# Fitting a nanobody to a cold shock protein

Exposed aromatic rings ringed by charges pose a double problem: a binder must cover the rings with nonpolar groups while leaving nearby polar atoms a partner or access to water. That is the site on this target, a CspA family cold shock protein from Actinomycetes.

Target sequence: MTQGTVKWFSGAKGFGFITPAGGGRDLFVHHSEVQDYDFTGLADNLAVEFEVSEGQKGPQAKSVRVL

Starting nanobody (VHH): QVQLQESGGGLVQAGGSLTLSCAVSGLTSDDYVIGWFRQAPGKEREFVAAIFLIGGITYYTDSVKGRFTISRDNAKNTVFLQMNSLKPEDTAVYYCAALDITRGYGWVEASAYAYWGQGTQVTVSS

Modelled complex:
Amino acid sequence: MTQGTVKWFSGAKGFGFITPAGGGRDLFVHHSEVQDYDFTGLADNLAVEFEVSEGQKGPQAKSVRVL
Amino acid sequence: QVQLQESGGGLVQAGGSLTLSCAVSGLTSDDYVIGWFRQAPGKEREFVAAIFLIGGITYYTDSVKGRFTISRDNAKNTVFLQMNSLKPEDTAVYYCAALDITRGYGWVEASAYAYWGQGTQVTVSS
């Protein structure tokens, strides 16, 4: 599991980006990967824990949990 | 309707550089990824690089990391691919394409892109 913060997230569009705490590239996150997502979005700078995926869709944050 | 037009291809010696341009028109929002793909003869179209228009976040395939840079001129709706340290294996037709991220988000998959330019040839001689 990796930690980071929400860079920005659009509740209307259902996606955003997470900045990993240890550095590296920002990671795309789709709302379907956010645990207990309530469809109102995620606030900027919210602390999160997640797994990094390097699949065929590109690098993404998966299993995202708000801390 | 989204339209894309590539330019800047040509013949270059190995170790050389080229800048490709993709003129993009018809965008109604920033909800697009602009991607560069390339296709060598007899091969499938492969992902090269992408830029998310919202936020400017970029991704590259491993074989071009450190050599290629994708960027955008927001004022002119033009996306660039700066290609440095070119190798003969970079020879291909290069395409730019647009993906509406609200309809899908597999930006490394050519099948996710709905709009395509006609391509520009890059040839790298040894």

Structures and outcomes alike are computed: a prediction, not an assay, decides each ranking. Numbering is sequential along each chain, with no antibody scheme.

The target's strands display W8, F15, F17, F28 and H30, and its loops supply K13, R25, D26 and the stretch from G55 to P59. The nanobody meets them mainly with two of its binding loops, CDR2 and CDR3. Each round mutates the best design so far, called the reference.

## Round 1

Y59F in CDR2, with W107L and V108W in CDR3, ranks lower than the starting reference. Originally, Y59 hydrogen-bonds to the backbone of target D26, W107 covers target F28 and G58 to Q60, and V108 lies along target Q56 to G58. The variant has no reliable pose, so the lost hydroxyl and the redistributed bulk are only possible causes.

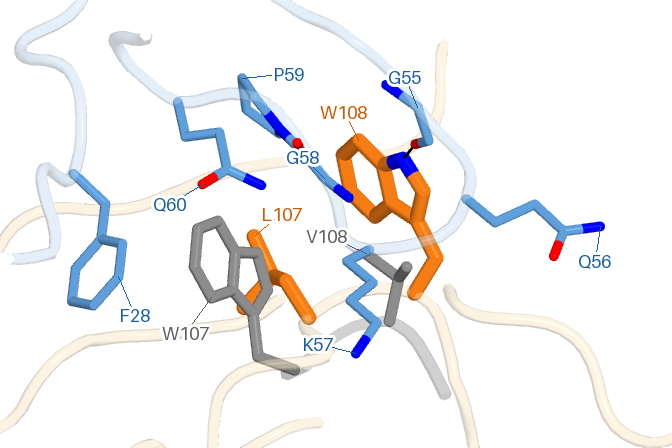
V108W and W107L beside target F28 and G55 to Q60, with old side chains gray, new ones orange and target residues blue. Dashes in these pictures mark polar contacts in a single prediction; some don't hold up in repeat predictions, and the text doesn't count them.

## Round 2

For Y105I and V108T, both in CDR3, the predicted effect is negative. The first removes a ring that touches target F28, H30 and Q60, and the second puts a hydroxyl beside the target's K57 loop. The model cannot place this variant confidently, and the contacts leave the drop unexplained.

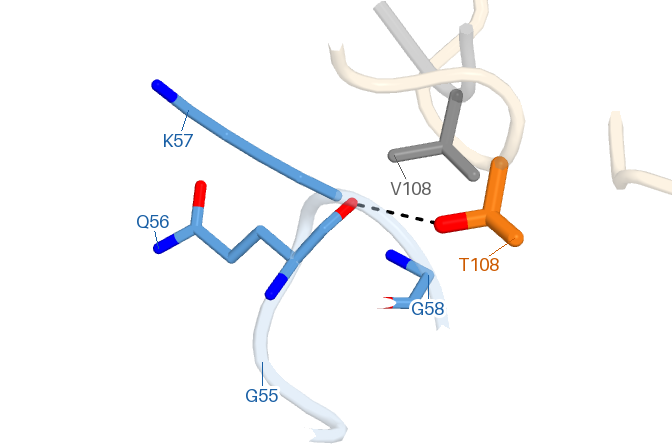
V108T beside target G55 to G58.

## Round 3

Y105T and G106D make the nanobody much less likely to bind, by the model. Threonine offers target F28 less surface than tyrosine, and aspartate replaces a glycine that only grazes target K57. No dependable pose emerges, but reduced packing or a less flexible CDR3 could be responsible.

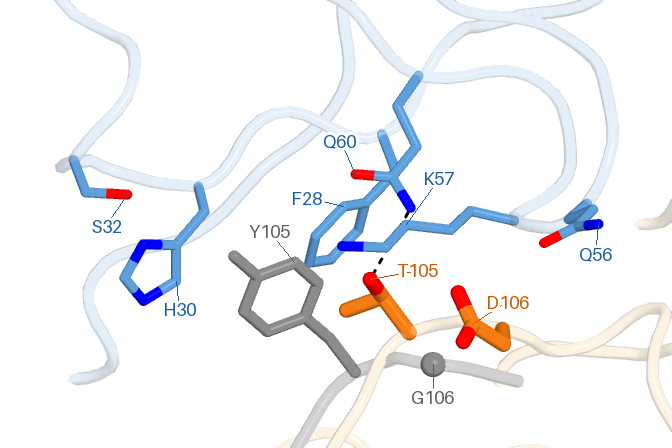
Y105T and G106D near target F28, H30, K57 and Q60.

## Round 4

I54L in CDR2 and Y105E in CDR3 leave the ranking about level, and the reference stands. Where I54 touches target W8, L54 also reaches K13 and F15. E105 makes no steady contact, but binder Y59 gains target F17, and binder T102 gains target F15 and a backbone hydrogen bond to target H30. These additions may offset the missing ring.

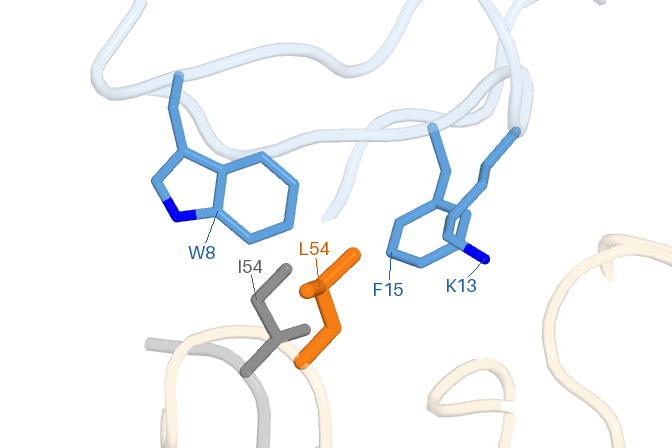
I54L among target W8, K13 and F15.

## Round 5

With Y59D and W107F, the design ranks far lower. Aspartate replaces a ring resting on target R25 and P59 and brings negative charge near target D26, while phenylalanine has less area to span target F28 and the adjacent loop. Either could hurt, though the new pose is too uncertain to tell.

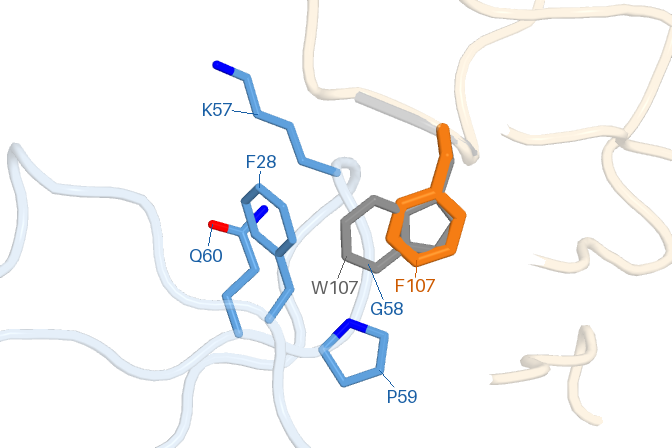
W107F, laid onto the reference pose, near target F28 and K57 to Q60.

## Round 6

The CDR3 mutations Y105F and E109H have a strongly negative predicted effect. One removes the hydroxyl from the ring beside target H30 and Q60, and the other removes an acid that brushes target Q56 and K57. Lost attraction to that lysine may matter, but without a trustworthy pose the size of the fall is unexplained.

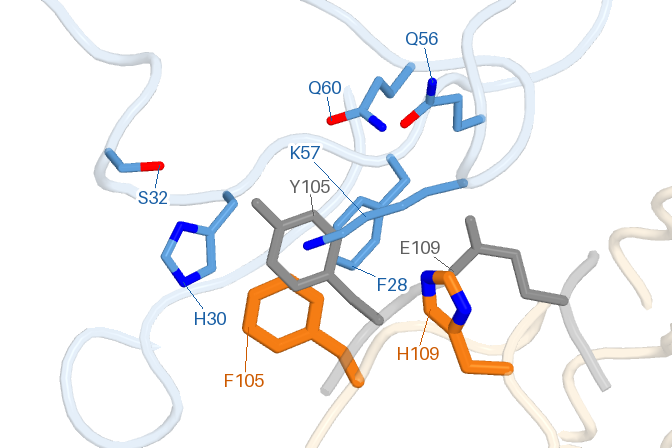
Y105F and E109H near target F28, H30, Q56 and K57.

## Round 7

F52Y in CDR2 and Y105R in CDR3 rank far lower. F52 sits against target F17 and F28, where an added hydroxyl might be buried without a partner, and arginine brings a long, charged chain toward target H30. Both are only suspects, since the model finds no convincing placement.

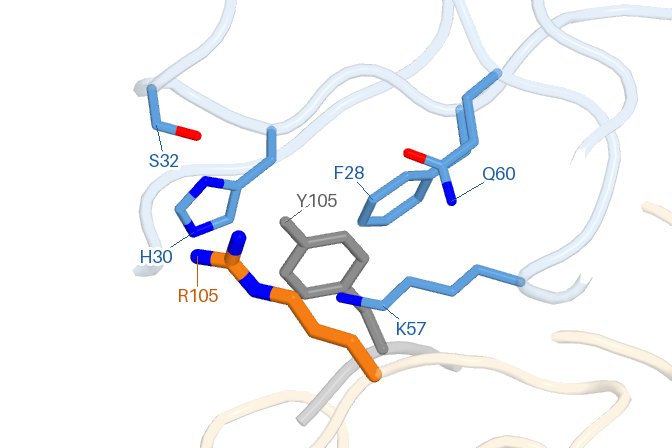
Y105R, laid onto the reference pose, near target F28, H30 and Q60.

## Round 8

G55I in CDR2, with V108T and A114K in CDR3, ranks higher, and all three enter the reference. Where glycine makes no steady contact, I55 covers target W8 and F17. T108 keeps valine's packing against target K57 and G58 and adds hydrogen bonds to the backbone of target Q56 and G58. Binder I54 and I57 also gain target K13 and K7, respectively.

Position 114 has no lasting contact before or after. The gain therefore probably comes from covering exposed rings, pairing backbone polar groups, or both.

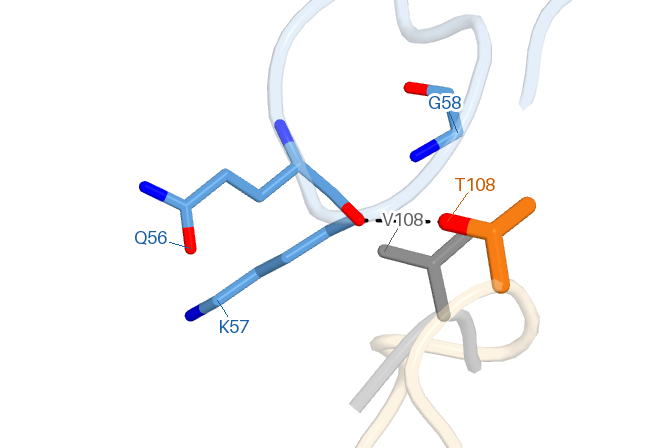
V108T beside target Q56, K57 and G58.

## Round 9

For R103K and Y105I in CDR3, the predicted effect is positive, and both are carried forward. Neither residue at 103 holds a target contact, and I105 keeps target F28 while giving up tyrosine's contacts with H30 and Q60, so the contacts do not explain the gain. Notice that the reference now includes both mutations from round 2: their effect apparently depends on the surrounding sequence.

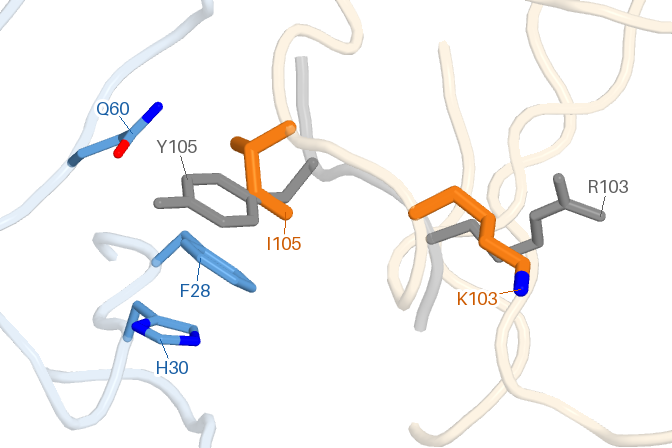
Y105I and R103K with target F28, H30 and Q60.

## Round 10

By the model, I55S and I105T make binding much less likely. Small hydroxyl-bearing residues replace the isoleucines that cover target W8 and F17 on one side and F28 on the other. The pose becomes uncertain, plausibly because those rings lose nonpolar cover.

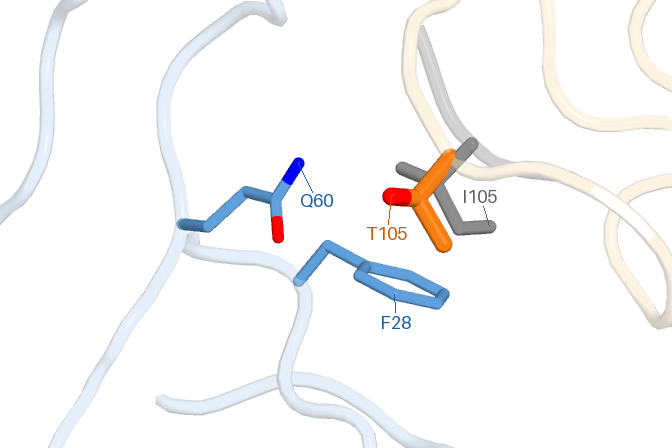
I105T near target F28 and Q60.

## Round 11

F52R and I55A, both in CDR2, rank far lower. Arginine puts a charge where phenylalanine meets target F17 and F28, and alanine lacks isoleucine's reach toward target W8 and F17. There is no firm pose to inspect, but both changes seem ill suited to an aromatic surface.

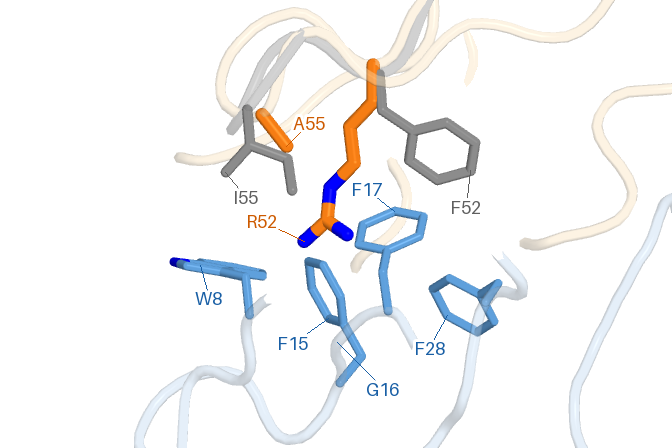
F52R and I55A, laid onto the reference pose, near target W8, F17 and F28.

## Round 12

The predicted effect of I57R and Y59S in CDR2 is strongly negative. In the reference, I57 touches target K7, F17 and D26, and Y59 hydrogen-bonds to the D26 backbone. Arginine may be repelled by K7, and serine is probably too short to keep that bond, although the variant cannot be placed reliably.

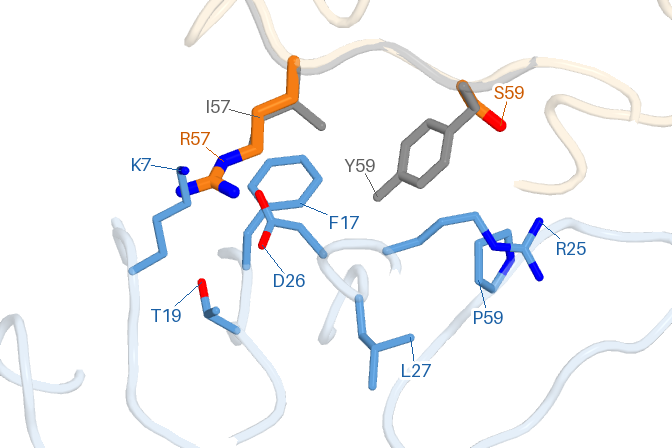
I57R and Y59S, laid onto the reference pose, near target K7, F17, R25 and D26.

## Round 13

Together, F52P, Y59K and I105L rank far lower. Proline removes the ring against target F17 and F28 and may distort CDR2, lysine brings a like charge toward target R25, and leucine changes the shape offered to target F28. With no settled pose, their contributions cannot be separated.

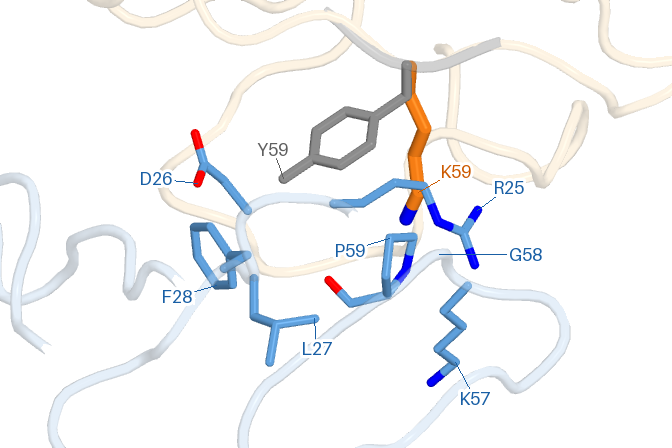
Y59K, laid onto the reference pose, near target R25, D26 and P59.

## Round 14

D31Q in CDR1 and T108S in CDR3 leave the design less likely to bind, by the model. The salt bridge from D31 to target K13 becomes a hydrogen bond from Q31. S108 keeps threonine's bonds to the target backbone but, lacking the methyl group, stops packing against target K57. These losses seem to outweigh a new salt bridge from binder D30 to K13 and extra packing by binder I54 and I101.

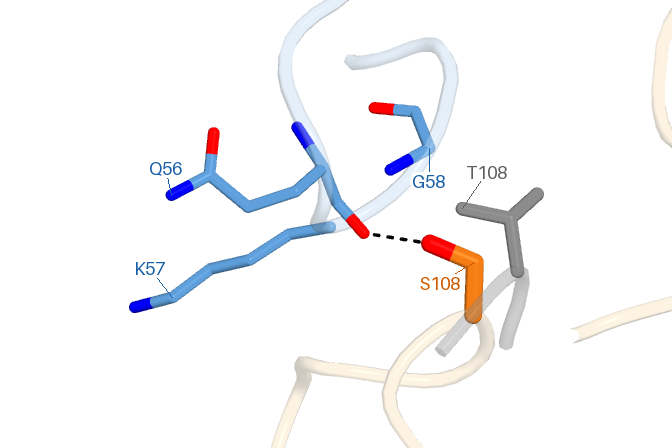
T108S beside target Q56, K57 and G58.

## Round 15

F52I, G106F and W107Y have a large negative predicted effect. I52 keeps target F17 but loses F28. Y107 retains only target P59, losing tryptophan's other packing and its backbone hydrogen bond with target K57. F106 now leans on target Q56 and K57, yet the pose shifts, and binder Y59 and T108 lose contacts too. Uncovering F28 or crowding the loop may drive that shift.

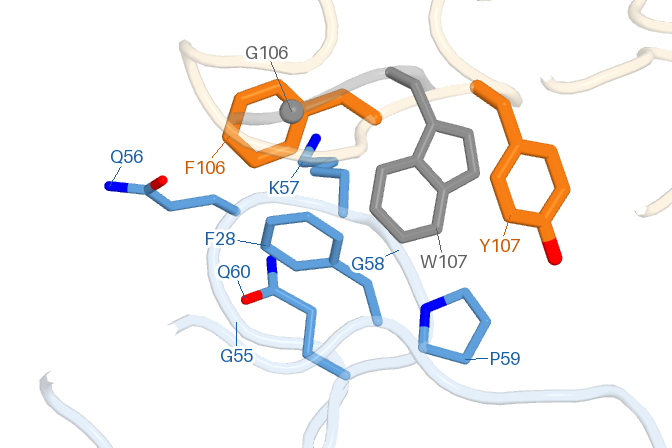
W107Y and G106F near target F28 and G55 to Q60.

## Round 16

With L99N and A112D in CDR3, the design ranks higher and becomes the reference. Alanine makes no steady contact, whereas D112 forms a salt bridge with target K57. Position 99 holds no contact either way. Elsewhere, binder I54 and T102 gain target F15, and binder I101 gains target F28. The charge pair is the likeliest cause, though N99 could help by reshaping the loop.

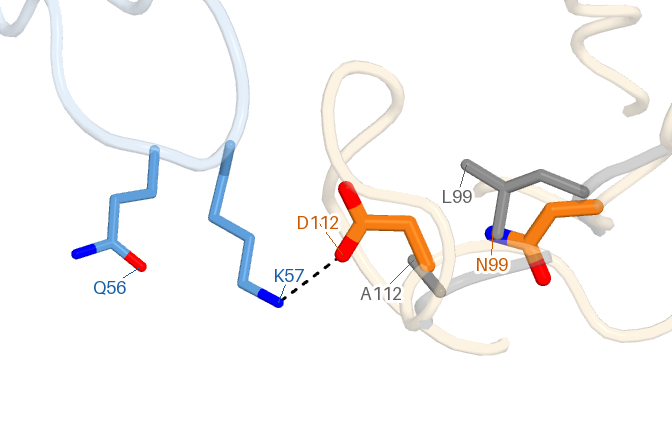
A112D and L99N with target Q56 and K57.

## Round 17

I105T and W107Y make binding far less likely, according to the model. I105 now rests on target F28 and H30, and W107 on target F28, G58 and P59. No clear pose results, perhaps because two partners of F28 become smaller and more polar at once.

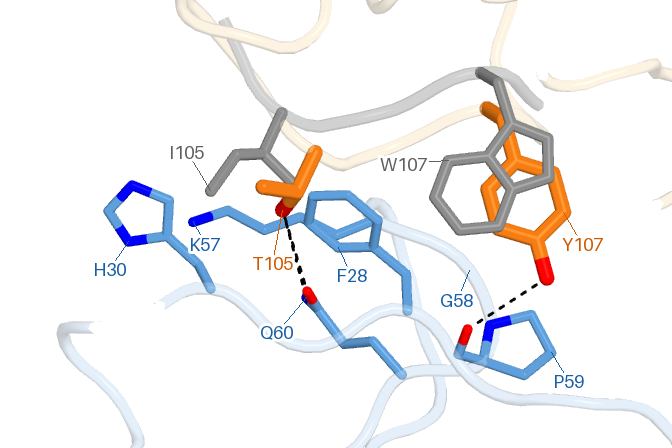
W107Y and I105T near target F28, H30 and K57 to Q60.

## Round 18

I55L in CDR2 and I105V in CDR3 rank lower. V105 still touches target F28 and H30, while L55 keeps target W8 but loses F17. That points tentatively to position 55, where leucine has the same size as isoleucine but branches differently.

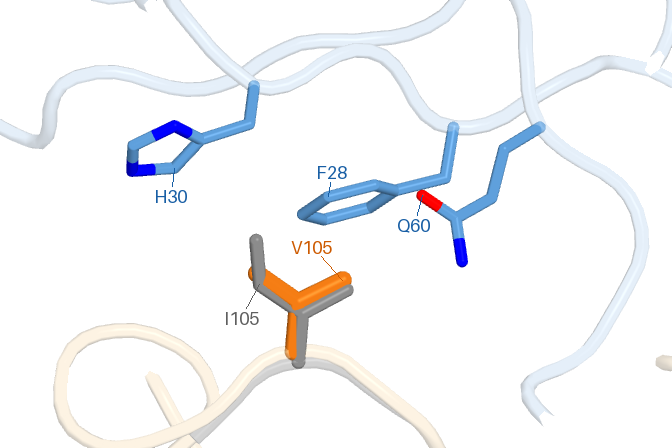
I105V near target F28, H30 and Q60.

## What the predictions favor

The best design is the reference from round 16, which ranks far higher than the start and has a confidently predicted interface. It carries G55I, L99N, R103K, Y105I, V108T, A112D and A114K.

Final sequence: QVQLQESGGGLVQAGGSLTLSCAVSGLTSDDYVIGWFRQAPGKEREFVAAIFLIIGITYYTDSVKGRFTISRDNAKNTVFLQMNSLKPEDTAVYYCAANDITKGIGWTEASDYKYWGQGTQVTVSS

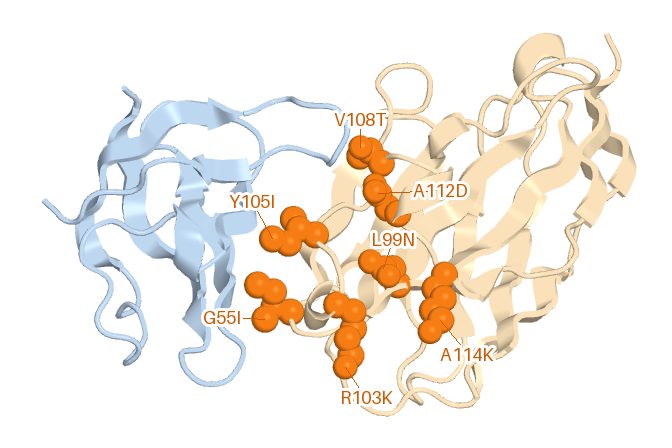
The whole final complex, with the target pale blue, the binder pale orange and side chains that differ from the start as orange spheres.

Every round changes several residues, so preferences at single positions are inferences. Over the target's W8, F15, F17 and F28, the predictions favor broad nonpolar cover: binder F52 and W107 as aromatic anchors, with isoleucines at 54, 55, 57, 101 and 105. Position 105 depends on context, since even glutamate is tolerated there alongside L54.

Around that patch, they favor matched polar groups. Binder Y59 and T108 each combine packing with hydrogen bonding to the target backbone. Acidic side chains suit the lysines, with binder D31 facing target K13, and binder E109 and D112 facing target K57.

By the model, the changes to avoid are small or polar residues at binder position 55, positive charge near target K7 or R25, and replacement of binder F52, Y59 or W107, since every variant that alters one of those three ranks lower.